# Designing a minibinder for Perkinsus calmodulin

A lysine stands at the rim of a phenylalanine-rich patch on Perkinsus calmodulin, putting a positive charge right beside an oily surface. A three-helix, 65-residue minibinder is modelled against this site. Structures and changes in binding alike come from computation, not measurement.

Target: MKPSTDIDLPQEAIDEYRRVFKLIDRENRGVLNPYEIGVLMRALGLSPTEDELKQIMDDYDLTNRKGITIDEFLEVMTRRTHCTGLGKDLLKAFQLFDRDGNGYLSVRELREKLCSAGDAPFSAKEFDDFLAGVTITSDEQLEYHHLVDLMMRKPS

Starting binder: GLEELKKLLEIAVEIEKREPKSPYVKRLLALIKFFIKLAEDTDDEEAKKFYISVIKQLFEEVENQ

That lysine is the target's K113. Binder helix 2 lies along the patch, while helix 3 covers the stretch from target L86 to L96. Below, residues numbered up to 65 are the binder's, and higher numbers are the target's. Each step modifies the template, meaning the best design so far, and is compared with it.

## Helix 3 and the flanks of helix 2

Step 1 modifies the binder through Q57→E/Q65→Y, and its predicted affinity holds steady. Position 57 trades a hydrogen bond with target D89 for a like-charge encounter, while Y65 settles against target K154. The effects may cancel, or both may be small. The template stays.

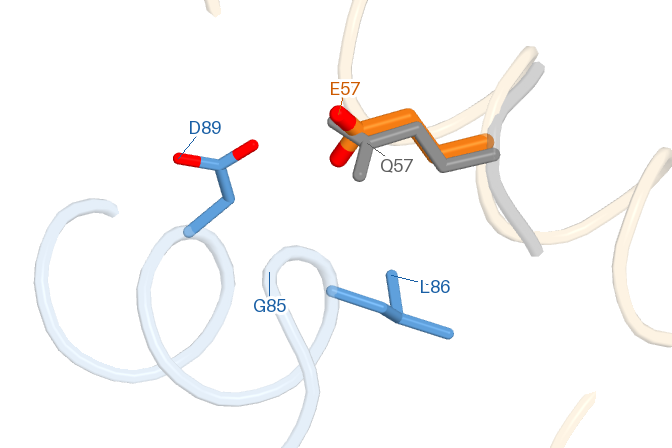
Q57→E beside target L86 and D89, with the old side chain gray, the new one orange and target residues blue. In every panel, a dashed line is a polar contact in that particular model; some don't hold up in repeat predictions, and the text doesn't count them.

With E16→R/K37→V/A47→D in step 2, predicted binding comes out weaker than for the template. R16 removes a like-charge pairing with target E126 but finds no steady partner, V37 touches A117 as well as K113, and D47 only grazes L96. Binder R27 loses its hydrogen bond to the A132 backbone, a possible cost. The set is dropped.

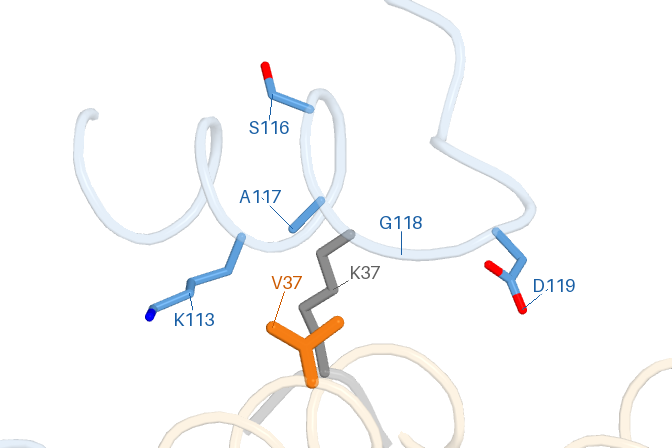
K37→V near target K113 and A117.

Following R27→K/L31→S in step 3, computed affinity decreases. K27 still hydrogen-bonds to target backbone, now at D129 and F130. But L31 nestled among L90, F130 and M151, which the small, polar serine hardly reaches. Lost hydrophobic packing is the likely reason, and neither replacement is kept.

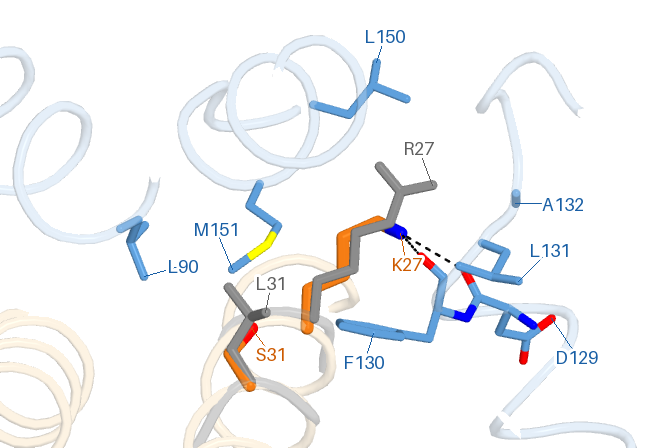
R27→K/L31→S among target L90, F130 and M151.

Step 4, E16→R/R27→K/L38→V versus the template: stronger, by prediction. R16 again removes the repulsion with target E126. K27 lays its chain against F130 and M151 and hydrogen-bonds to the A132 backbone, while V38 keeps F97 but leaves K113. No single replacement can take the credit, and all three enter the new template.

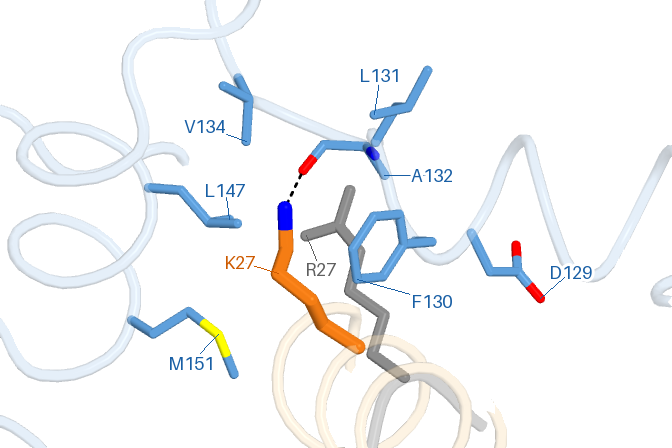
R27→K beside target F130, A132 and M151.

Should the binder carry E19→G/D41→E, as in step 5, its affinity is expected to hold steady. Loop position 19 has no lasting target contact either way, and E41 preserves the salt bridge to K113, so either acid seems to serve. The template is unchanged.

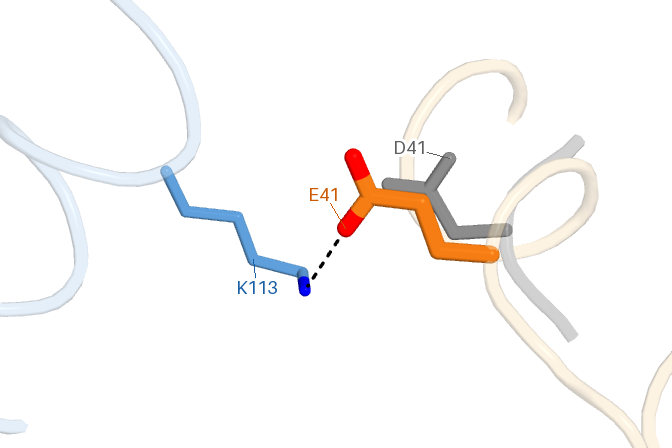
D41→E opposite target K113.

## The hydrophobic patch and its rim

Predicted binding strength for step 6, F34→M/L58→E, seems far lower than for the template. F34 sat among target F94, F97, L110 and L114, and L58 against L86 and L90. The variant cannot be placed reliably, so its contacts are unknown. Removing a ring from one oily site while putting charge into another plausibly explains why it is dropped.

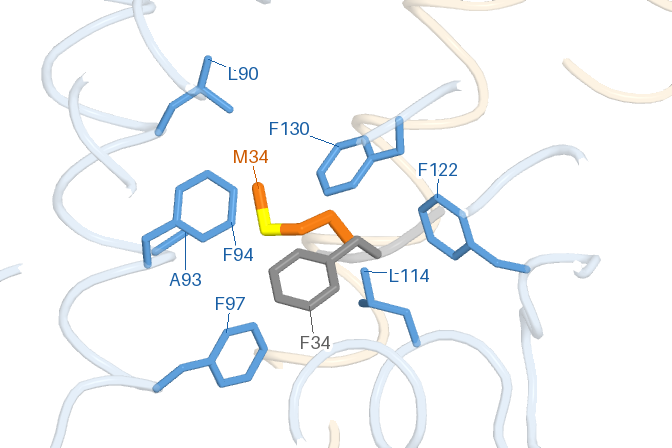
F34→M with target F94, F97 and L114.

Step 7 brings in K21→F/D41→E, and modelled affinity stays level. F21, like the lysine before it, makes no steady contact, and E41 again pairs with target K113. A salt bridge appears between binder K6 and target D119, without a net gain, so the template stands.

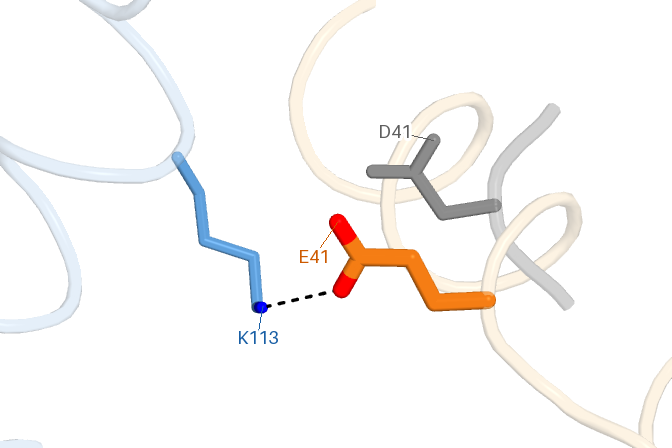
D41→E and target K113.

With F34→W/L58→Y/E61→Q in step 8, computed binding comes out far weaker. W34 reaches further, adding target L105, F130 and L147. Y58 leaves L90 for M151, and Q61 stays on L86. Meanwhile binder Y24 and L28 lose M151, and K27 loses its backbone hydrogen bond. The larger rings may pry their neighbours out of place, despite the extra contacts. None is kept.

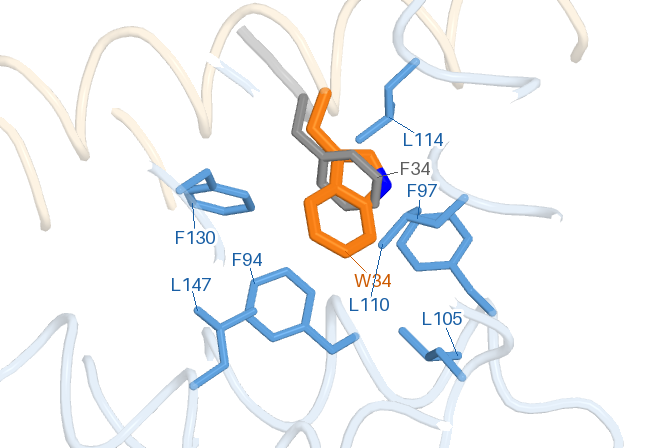
F34→W among target F94, F97, L105, L110 and L147.

After P20→A/F34→P/D41→L in step 9, predicted affinity decreases sharply, and no trustworthy bound arrangement emerges. P20 had no steady contact, but L41 cannot form the salt bridge to target K113. Proline at 34 removes the aromatic ring and probably distorts helix 2, since it cannot donate a backbone hydrogen bond. The template stays.

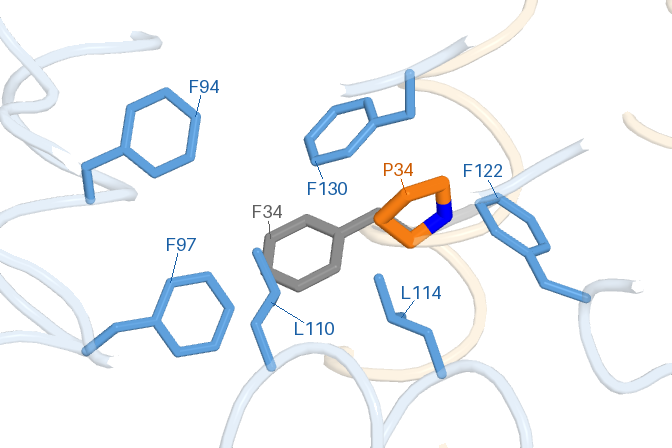
F34→P with target F94, F97, L110 and L114.

Step 10, K27→A/L58→Q versus the template: far weaker in the prediction, and set aside. The binder's position is again uncertain. Alanine is presumably too short to cover target F130 and M151 as lysine did, and glutamine offers a polar amide to L86 and L90. Either could be responsible.

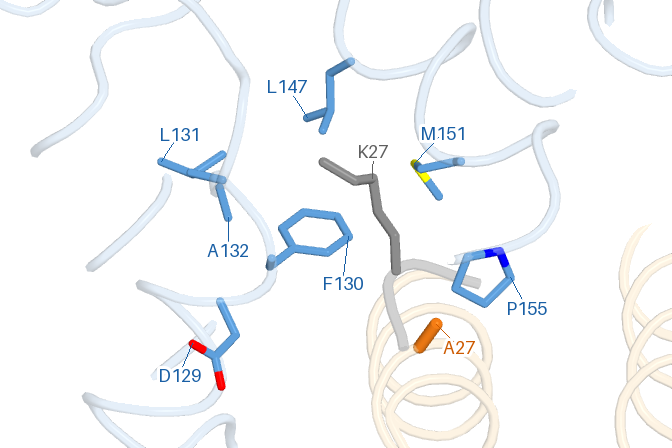
K27→A near target F130, A132 and M151.

If the binder carries K27→M/A30→L, as in step 11, its affinity is expected to stay about the same. M27 gives up the hydrogen bond to target A132 but keeps F130 and M151 and adds L150. L30 extends beyond F130 to L114 and F122. Charge at 27 thus looks dispensable, at least alongside L30. The template is retained.

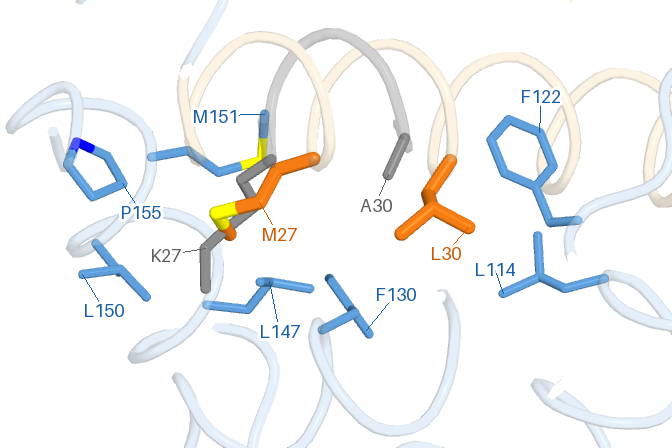
K27→M/A30→L against target L114, F122, F130, L150 and M151.

Modelled binding for step 12, K27→V/A30→I/L31→Y, seems far weaker than for the template, which stays. The binder shifts on the target. V27 leaves F130 and M151 for P155, and I30 touches F122 as well as F130. Y31 hydrogen-bonds to the M151 backbone but abandons L90, F94 and F130, suggesting that tyrosine fits leucine's niche poorly, though V27 may share the blame.

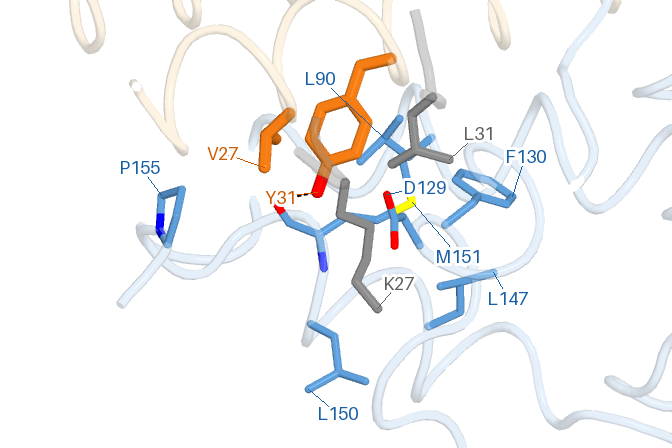
L31→Y/K27→V near target L90, F130, M151 and P155.

## The loop around D119 and the helix beside D89

Step 13 modifies the binder through K37→V/A47→D, and its predicted affinity rises greatly. K37 only brushed target A117, whereas V37 rests against both A117 and K113, and D47 now sits against L96. Binder R16 gains hydrogen bonds to the A120 and P121 backbone, and L9 meets D119. Removing a positive charge near K113 may help this edge settle.

Both replacements join the template. They also appeared with R16 in step 2, where the binder had R27 and L38, so their value apparently depends on one or both of those positions.

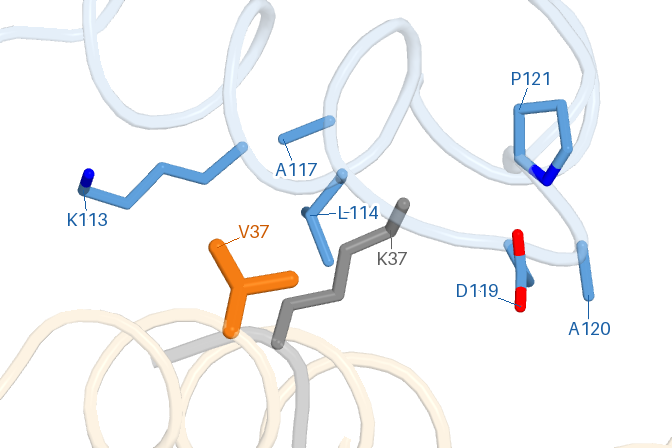
K37→V beside target K113 and A117.

With L9→F/L29→V/Q57→I in step 14, predicted binding comes out weaker, and the set is dropped. F9 merely skims target D119 and A120, V29 is as marginal at F122 as leucine was, and I57 cannot hydrogen-bond to D89. Step 1 lost that bond without a net penalty, so the contacts do not single out a cause.

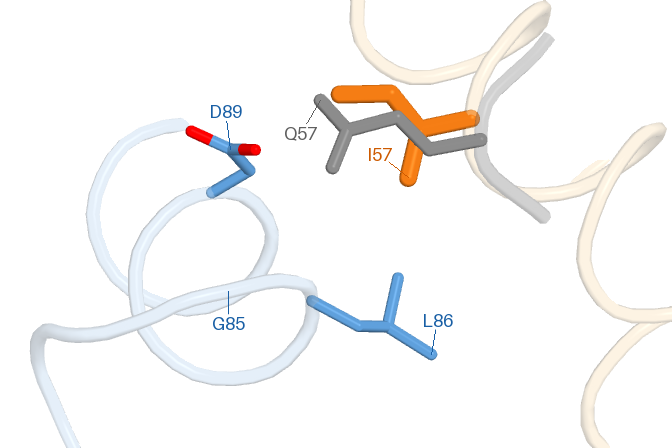
Q57→I next to target D89.

Following L9→T/D41→E/Q57→K in step 15, computed affinity is maintained. T9 loosens the contact with target D119, E41 restores a salt bridge to K113 that had faded, and K57 swaps the hydrogen bond with D89 for a salt bridge. Such exposed charge pairs may add little, because water competes for them. The template stays.

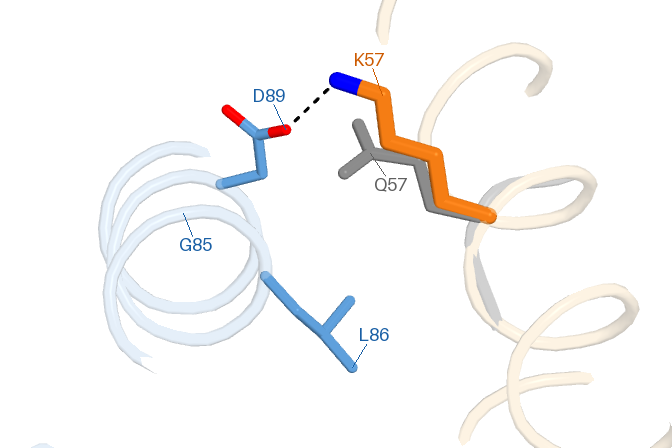
Q57→K next to target D89.

Step 16, P23→L/D44→S/Q57→K versus the template: predicted weaker, and not kept. L23 gains contact with target D129 and A132, position 44 still has no steady partner, and K57 bridges to D89. However, binder L9 loses D119, and R16 loses its backbone hydrogen bonds. Since K57 was tolerated in step 15, the other replacements are likelier to have unsettled helix 1.

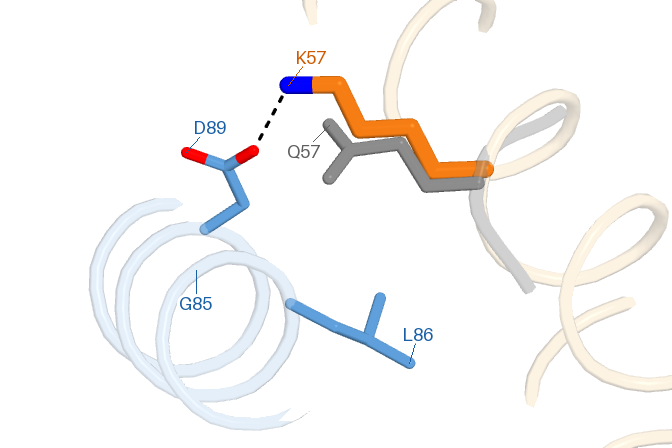
Q57→K with target L86 and D89.

Should the binder carry L9→T/Q57→K/N64→A, as in step 17, its modelled affinity will hold steady. T9 sits lightly on target D119, K57 pairs with D89, and position 64 stays clear of the target. As in step 15, the salt bridge brings no net gain, and the template stands.

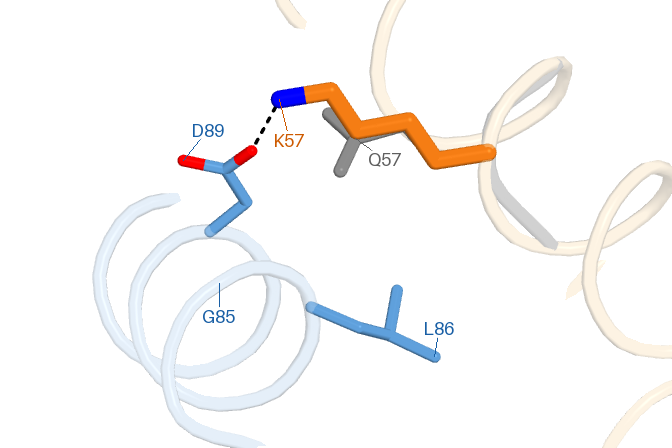
Q57→K beside target G85, L86 and D89.

Predicted binding strength for step 18, L9→T/V13→I, seems level with the template, so nothing changes. T9 here keeps the contact with target D119, and the longer I13 reaches A120 more fully than valine did. This edge appears to accept modest changes in size.

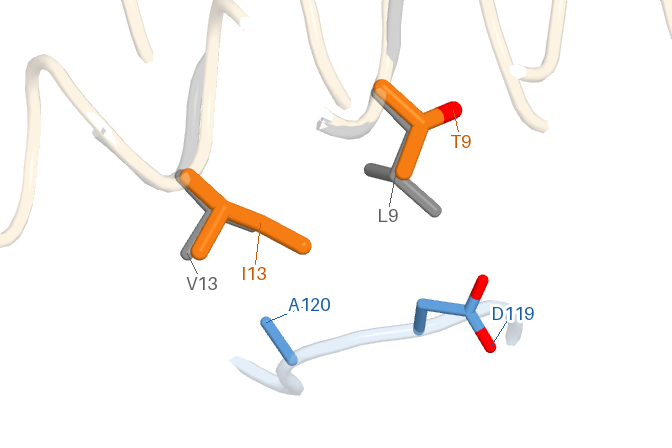
L9→T/V13→I against target D119 and A120.

## What the site wants

The best design overall comes from step 13 and carries E16→R/R27→K/K37→V/L38→V/A47→D. It is predicted to bind far better than the start, with a confidently modelled interface.

Final binder: GLEELKKLLEIAVEIRKREPKSPYVKKLLALIKFFIVVAEDTDDEEDKKFYISVIKQLFEEVENQ

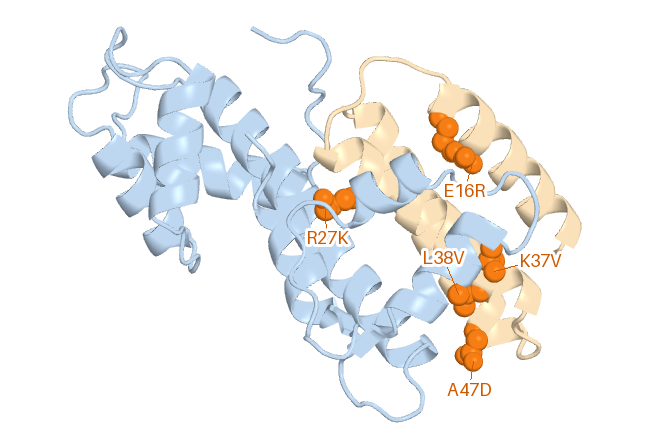
The whole final complex, with the target pale blue, the binder pale orange and side chains that differ from the start as orange spheres.

The predictions favor keeping the hydrophobic centre: F34 against target F94, F97 and L110, L31 against L90, F130 and M151, and L58 against L86 and L90. Every variant altering these positions fares worse, although always with other replacements present. Binder F35, F50, Y51 and V54 extend the surface around target A93, but are never varied.

At the rim, the predictions favor a long chain at 27, lysine or methionine, covering F130 and M151. They also favor valines at 37 and 38 near K113, together with D47 beside L96 and R16, which in the final model binds the loop backbone and pairs with E126. These work as a combination, with none tested alone. Position 41 accepts either acid, and 57 tolerates glutamine, glutamate or lysine.

The computed results argue against polar side chains at 31 and 58, short ones at 27, proline within helix 2, and bulkier rings in the centre, even when they touch more of the target.